A tryptophan at the very end of the chain marks one edge of this site, which is otherwise made of helices and a few strand residues. The target is a YbaB/EbfC DNA-binding family protein from Micromonosporaceae, and the binder is a nanobody. Every structure and binding outcome described here comes from a prediction model, and none is measured.

Target sequence: MTGPIEQFRTELEASPISGRSPDGWVQVGRDRHGEISVRIEPGAFRSLSHRQLTDEIRGALTAAVADYSRISDRLFQRWGGAW

Starting nanobody: QVQLQESGGGLVQAGGSLRLSCAASGSTSSILIMGWYRQAPGKEREFVAGIPRGGSTFYADSVKGRFTISRDNAKNTVYLQMNSLKPEDTAVYYCAVLAVNIANIFGGSSGLEDYWGQGTQVTVSS

Structure prediction before any mutation:
Amino acid sequence: MTGPIEQFRTELEASPISGRSPDGWVQVGRDRHGEISVRIEPGAFRSLSHRQLTDEIRGALTAAVADYSRISDRLFQRWGGAW
Amino acid sequence: QVQLQESGGGLVQAGGSLRLSCAASGSTSSILIMGWYRQAPGKEREFVAGIPRGGSTFYADSVKGRFTISRDNAKNTVYLQMNSLKPEDTAVYYCAVLAVNIANIFGGSSGLEDYWGQGTQVTVSS
Repeated sequence: MTGPIEQFRTELEASPISGRSPDGWVQVGRDRHGEISVRIEPGAFRSLSHRQLTDEIRGALTAAVADYSRISDRLFQRWGGAW
Repeated sequence: QVQLQESGGGLVQAGGSLRLSCAASGSTSSILIMGWYRQAPGKEREFVAGIPRGGSTFYADSVKGRFTISRDNAKNTVYLQMNSLKPEDTAVYYCAVLAVNIANIFGGSSGLEDYWGQGTQVTVSS
């Protein structure tokens, strides 16, 4: 634990991330301790087809990756190109 | 999984220029950072330049002002424009990518994975 390179990866890995589906039916997250959360809004199974729910789950996961990407952009500016 | 293909290497006289390209395929929406490393014979692989999705760049001191990294997110391709080349720039240049594996993030790990190209030779003659 020492130089900017290790700080970049350490801070990125410890950053909370989350993603919300486009229509808001699904939210996923991982906190700073690595604990996973998934929330599916009440009524999703009544309101959505299987395909629509699958698309919402995929959308939430895609948003979480986008969140991680945004965090890495910020940390890269701070710690340089060390990953 | 992410696959990387470098191109653009070759032989050039000192003071000349080359442009390297690296195209990523596969699970490319998960790519966070793209960049370049190089390895000269008998030396350790060293960082050259990196560019995250947001576009801010970082360079090794030995190439600042001479090399320019850029990225086309739509094509998942990273470029390295190398100007004012010196014999000491002679090396195998490797495309490198930091990516996220979503299944691993929500399966109890950081999800970060490194991917490497096979390398392209750049030779700068005196």

Numbering runs sequentially along each chain rather than following an antibody scheme. In the starting model, the binder's CDR3 sets F106 among target V28, I36, L61 and A64, surrounds target Y68 with V100, I105 and L112, and pairs D114 with target R9. Binder I33, P52 and F58 meet target F76, while binder I33, Y37, F47 and L98 gather around the terminal tryptophan, W83. All substitutions are in the binder, and each design is compared with its parent, the best design up to that point.

With G35→E + L98→P + F106→Y, the predicted effect is strongly negative. In the parent, G35 grazes target W83, L98 rests against it, and F106 occupies the nonpolar patch around target V28 and I36. The new design has no reliable pose. A buried charge, a proline-constrained backbone or a hydroxyl in that patch could each be responsible.

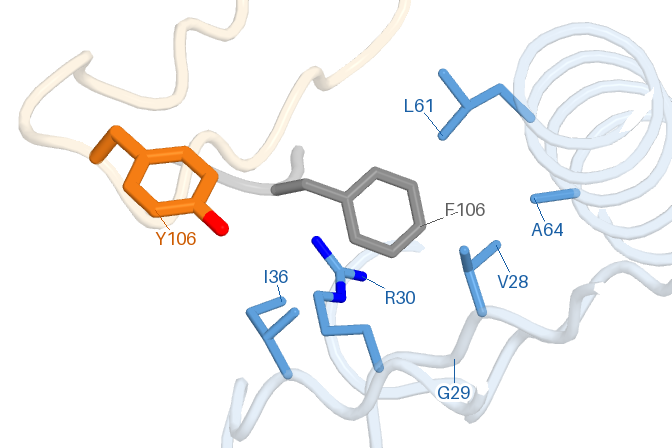
F106→Y laid onto the parent's pose near target V28, I36, L61 and A64, with the old side chain gray, the new one orange and target residues blue. In every panel, a dashed line is a polar contact in that particular model; the text goes by what most predictions agree on, which may be fewer bonds.

I51→A + S56→V + L112→W has a negative predicted effect. The parent's I51 and S56 only brush target F76, whereas L112 sits against target L12, E13 and Y68. Tryptophan may be too bulky for that space, though the model cannot place this design with confidence.

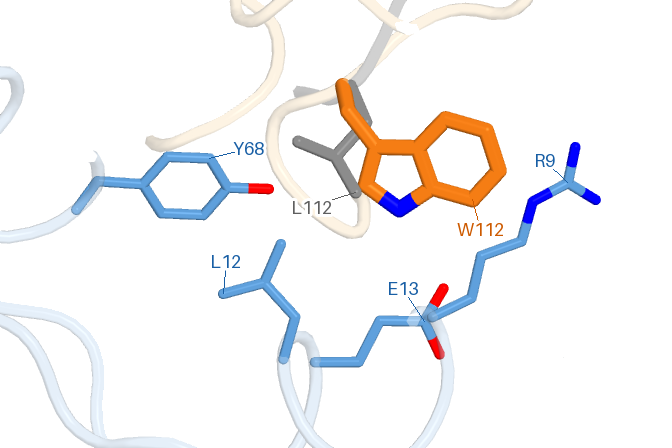
L112→W with target R9, L12, E13 and Y68.

For L32→K + G50→D + L98→N, the predicted effect is large and negative. The leucines that touch target S69 and W83 become polar, and an acid replaces a glycine near target F76 and W83. No dependable pose emerges, but polar groups plausibly make poor partners for those aromatic rings.

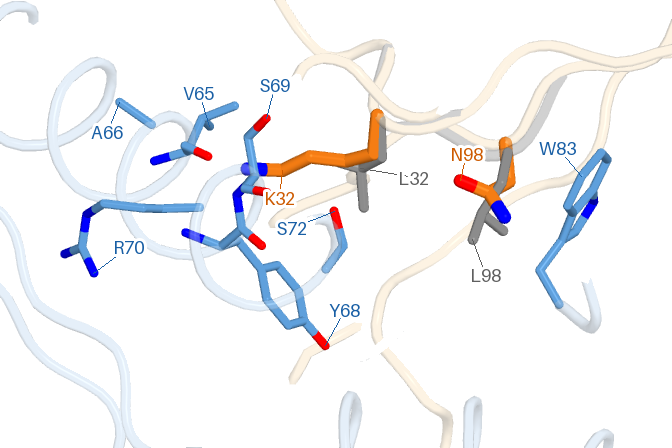
L32→K and L98→N laid onto the parent's pose, with target residues including Y68, S69 and W83.

The predicted effect of P52→I + D114→W is negative. In the parent, P52 lies against target D73 and F76, and D114 forms a salt bridge with target R9. This design docks differently, with I52 on target I40 and W114 hydrogen bonding to target T54, which suggests that one or both original residues help set the orientation.

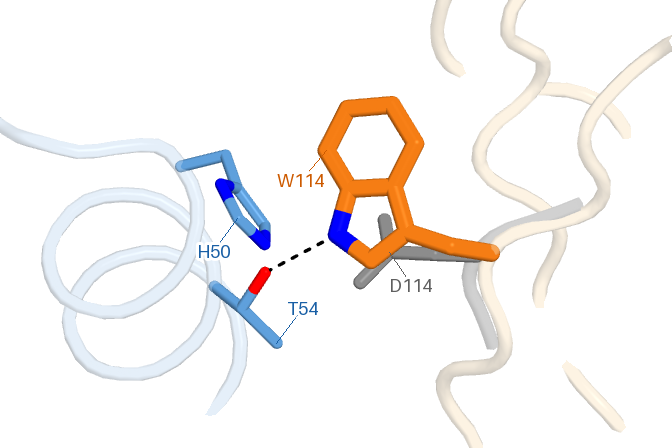
D114→W near target H50 and T54, with the parent laid onto the new pose.

R53→S + F58→Y gives a positive predicted effect and becomes the parent. Where R53 hardly engages the target, the short S53 hydrogen bonds to target S69. Y58 keeps the ring's contacts with target F76, G80 and G81, and adds packing and a backbone hydrogen bond at target Q77. Both new hydroxyls suit the polar groups along this helix, and either could account for the gain.

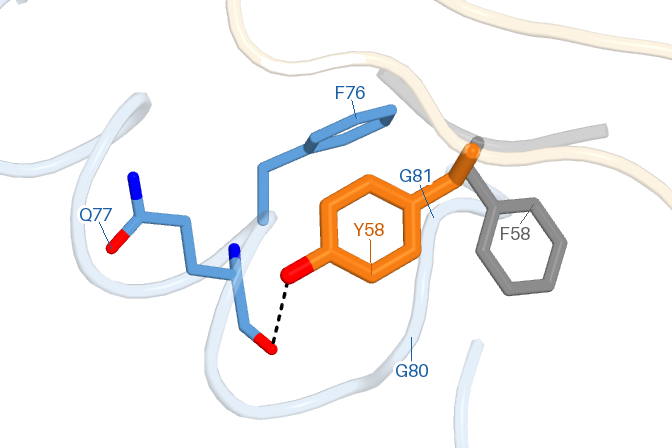
F58→Y with target F76, Q77, G80 and G81.

For N104→L, the predicted effect is roughly neutral, and the parent keeps its asparagine. Neither side chain makes a lasting contact with the target, so the added nonpolar surface seems to have nothing to cover.

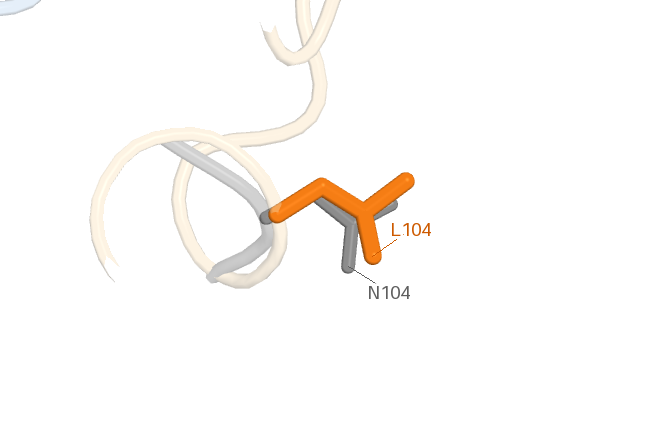
N104→L, with no target residue near enough to be drawn.

Combining G50→Q + A96→F + I105→T produces a negative predicted effect. Q50 presses on target F76, and position 96 trades target W83 for M1 and I5. T105 gives up isoleucine's packing on target I17, R30 and Y68 for contact with V65 and a backbone hydrogen bond to R30. Binder I33 also loses target F76 and W83, perhaps crowded out by the larger side chains.

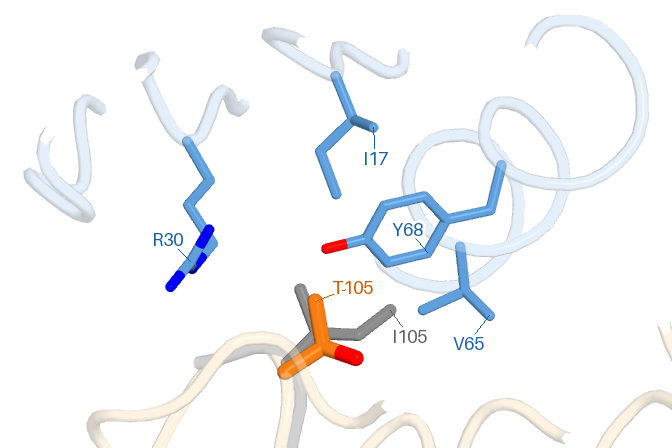
I105→T with target I17, R30, V65 and Y68.

In the design carrying I33→T + S53→D + S110→P, the predicted effect is sharply negative. No pose is trustworthy, so only the parent offers clues. Threonine would give target F8, F76 and W83 less nonpolar surface, and aspartate would put an acid beside target S69, near the acidic D73. Proline could disturb the backbone hydrogen bonds from S110 to target R30 and Y68.

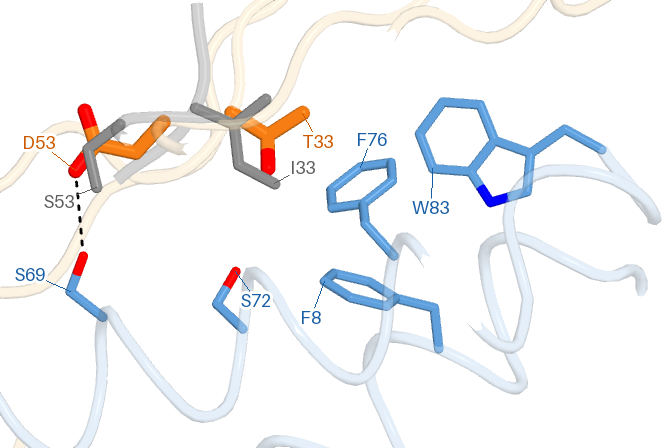
I33→T and S53→D with target F8, S69, S72, F76 and W83.

I33→L alone has a negative predicted effect. Leucine still reaches target F76 and W83 but loses F8, and the binder's framework residues Y37 and F47 shed contacts with the target's tail. Since the two side chains are the same size, the position of isoleucine's branch appears to matter among these rings.

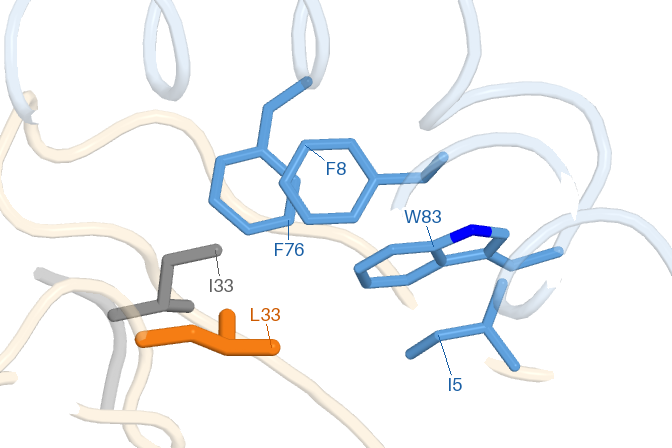
I33→L with target I5, F8, F76 and W83.

With G50→Y + Y58→S, the predicted effect is negative. Y50 reaches target I5, F76 and W83, while S58 keeps F76 and G80 and moves its hydrogen bond from the backbone of target Q77 to that of G80. Binder Y37 and F47 lose contacts at the target's tail, so the new ring may displace existing packing.

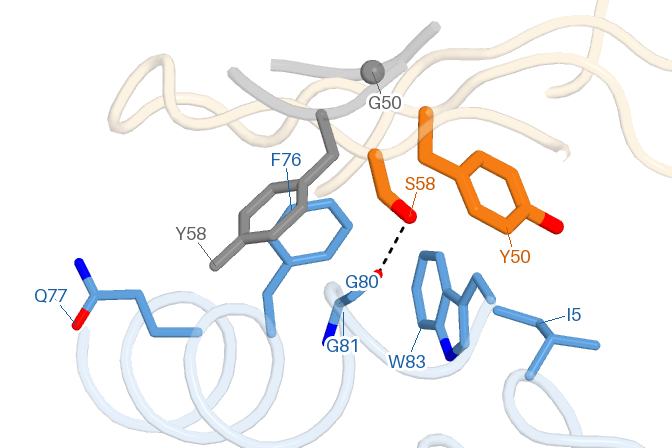
G50→Y and Y58→S with target I5, F76, Q77, G80, G81 and W83.

The pair G50→L + S56→T comes out negative in the prediction. L50 leans on target F76 and W83, which glycine only skims, and T56 remains marginal near target Q77. Although hydrogen bonds appear elsewhere, binder I33 and Y37 lose target W83. The open space beside G50 may be useful for accommodating the target's rings.

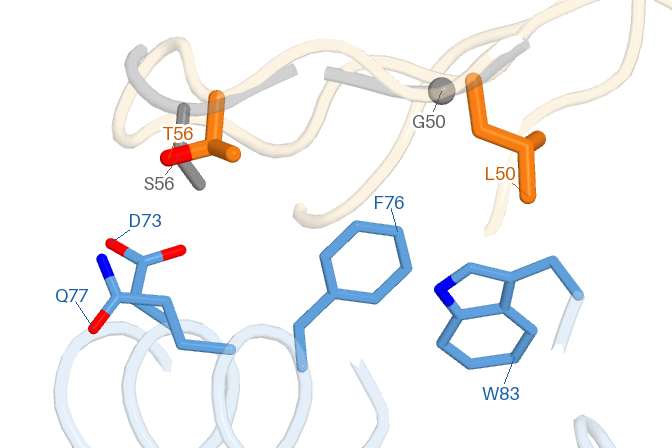
G50→L and S56→T with target D73, F76, Q77 and W83.

The predicted effect of I105→V is positive, and valine joins S53 and Y58 in the parent. The shorter side chain keeps target R30 but lets go of I17 and Y68, and binder I102 loses target L61. The gain belongs to this substitution, yet the contacts do not explain it.

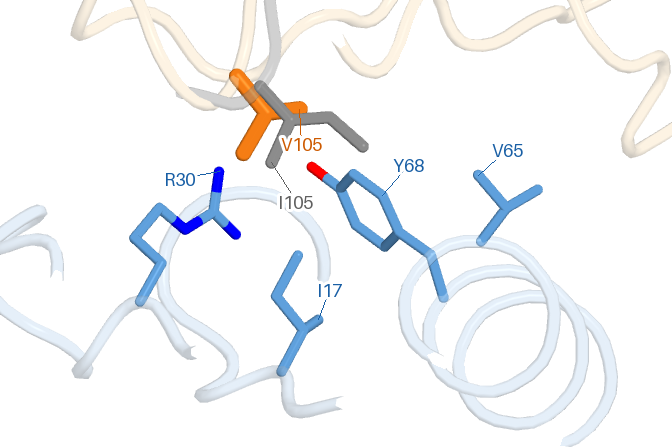
I105→V with target I17, R30, V65 and Y68.

L32→Q + F106→W has a strongly negative predicted effect. Q32 exchanges packing on target S69 and S72 for contact with Y68 and a hydrogen bond to S69, while binder S53 loses its own bond to that serine. W106 keeps target I36 but leaves V28 and L61 for I17, G29, R30 and A64. The larger ring may fit the patch poorly, or glutamine may compete with S53.

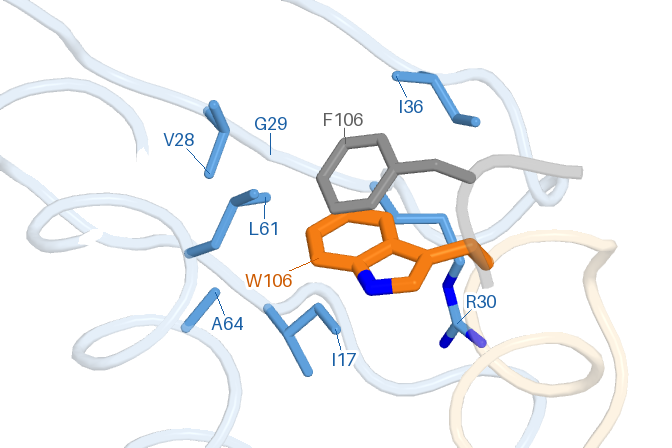
F106→W with target I17, V28, R30, I36, L61 and A64.

For S53→F + Y58→K + L112→M, the predicted effect is negative by a wide margin. F53 cannot supply serine's hydrogen bond to target S69, and K58 loses target G81 and the bond to Q77. M112 retains leucine's partners and adds target R9, but binder S110 loses its backbone bond to target Y68. The combined loss of hydrogen bonds is a plausible cause.

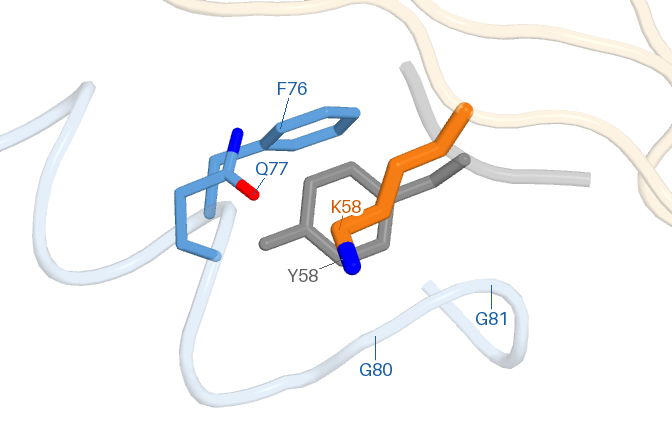
Y58→K with target F76, Q77, G80 and G81.

S53→V + L98→F brings a large negative predicted effect. Valine gives up the bond to target S69 and finds no lasting partner, while F98 keeps target W83 but swaps F8 for I5. The pose shifts, and binder G54 loses its backbone hydrogen bond to target D73. Either the missing hydroxyl or the bulkier ring could unseat CDR2.

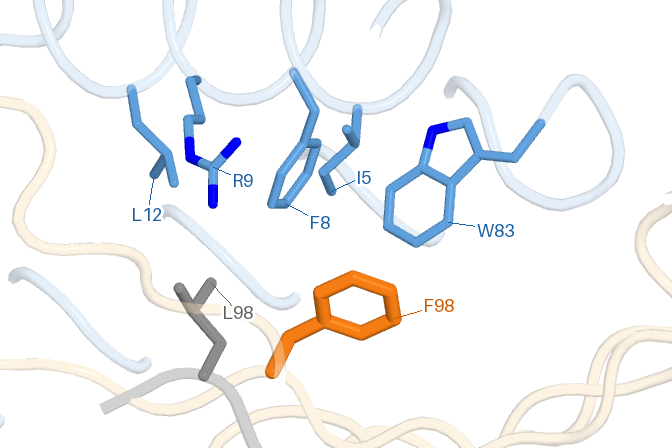
L98→F with target I5, F8, R9, L12 and W83.

With L98→I + I102→L, the predicted effect is strongly negative. Position 98 leaves target F8 and W83 for M1, whereas L102 keeps target V65 and adds L61. The lost aromatic contacts make position 98 the likelier cause, although this design does not separate the two.

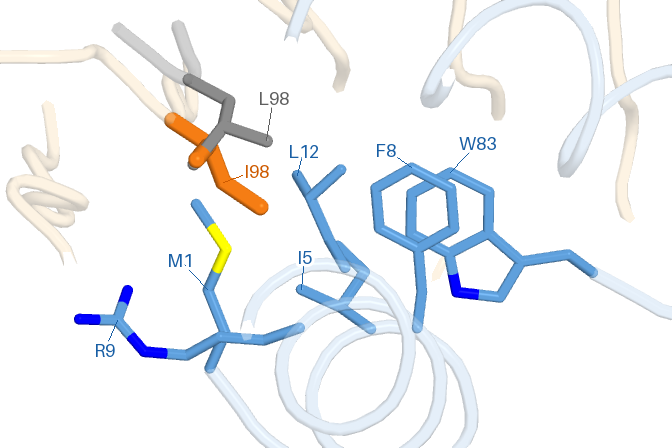
L98→I with target M1, I5, F8, R9, L12 and W83.

S29→D + Y58→A + A103→L has a positive predicted effect, and all three substitutions are kept. Positions 29 and 103 have no steady partner in the parent, but D29 now meets target V65 and L103 grazes target L61. A58 gives up target Q77 and G81, keeps F76 and G80, and gains W83, while binder I102 adds target A64. Alanine may leave room for the tryptophan to resettle, but the credit cannot be assigned to one substitution.

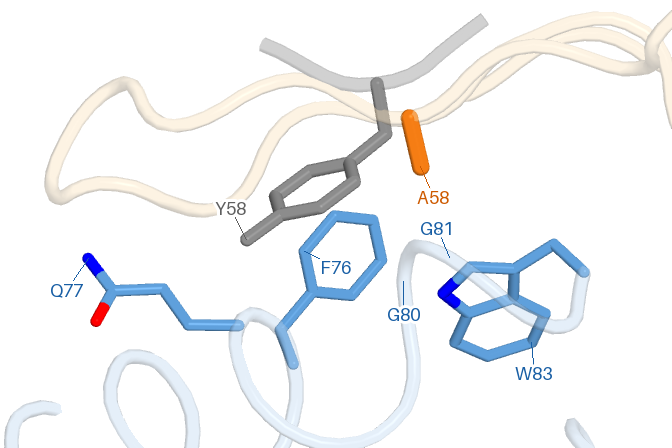
Y58→A with target F76, Q77, G80, G81 and W83.

This design is the best overall. It carries S29→D + R53→S + Y58→A (originally F58) + A103→L + I105→V, its interface is modelled with confidence, and the predicted effect relative to the start is strongly positive.

Final nanobody: QVQLQESGGGLVQAGGSLRLSCAASGSTDSILIMGWYRQAPGKEREFVAGIPSGGSTAYADSVKGRFTISRDNAKNTVYLQMNSLKPEDTAVYYCAVLAVNILNVFGGSSGLEDYWGQGTQVTVSS

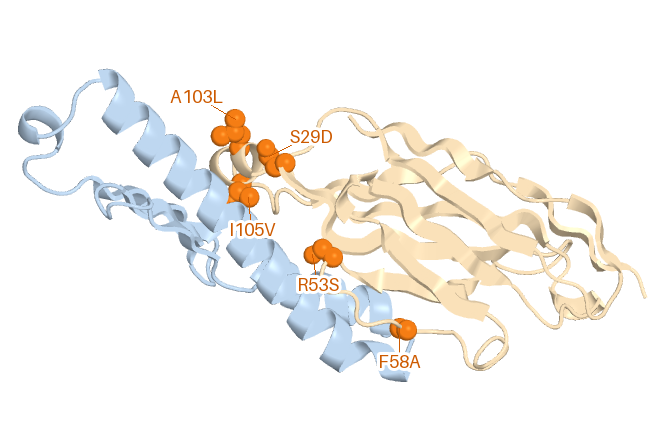
The whole final complex, with the target pale blue, the binder pale orange and the side chains that differ from the start as orange spheres.

The predictions favor a binder that covers two nonpolar regions with closely fitting side chains. Around target F8, F76 and W83, they favor isoleucine at binder position 33, where even leucine does worse, supported by P52 and framework F47. Around target V28, I36, L61 and Y68, they favor phenylalanine at 106 with aliphatic residues at 100, 102 and 112, and valine over isoleucine at 105.

Polar contacts border these regions in the best model. A small hydroxyl side chain at binder position 53 bonds to target S69 and D73, the backbones of binder G54 and S110 make further hydrogen bonds, and an acid at 114 pairs with target R9. Position 58 need not be aromatic, since both tyrosine and alanine appear in improved designs, though serine and lysine appear in poorer ones.

The predictions disfavor designs that put any of the tested side chains at binder G50, replace L98 or S53, or enlarge F106. These patterns recur, but always alongside other substitutions, so they are cautions rather than isolated effects. Overall, the predictions favor preserving the hydrogen bonds and leaving room for the target's aromatic rings over adding bulk against them.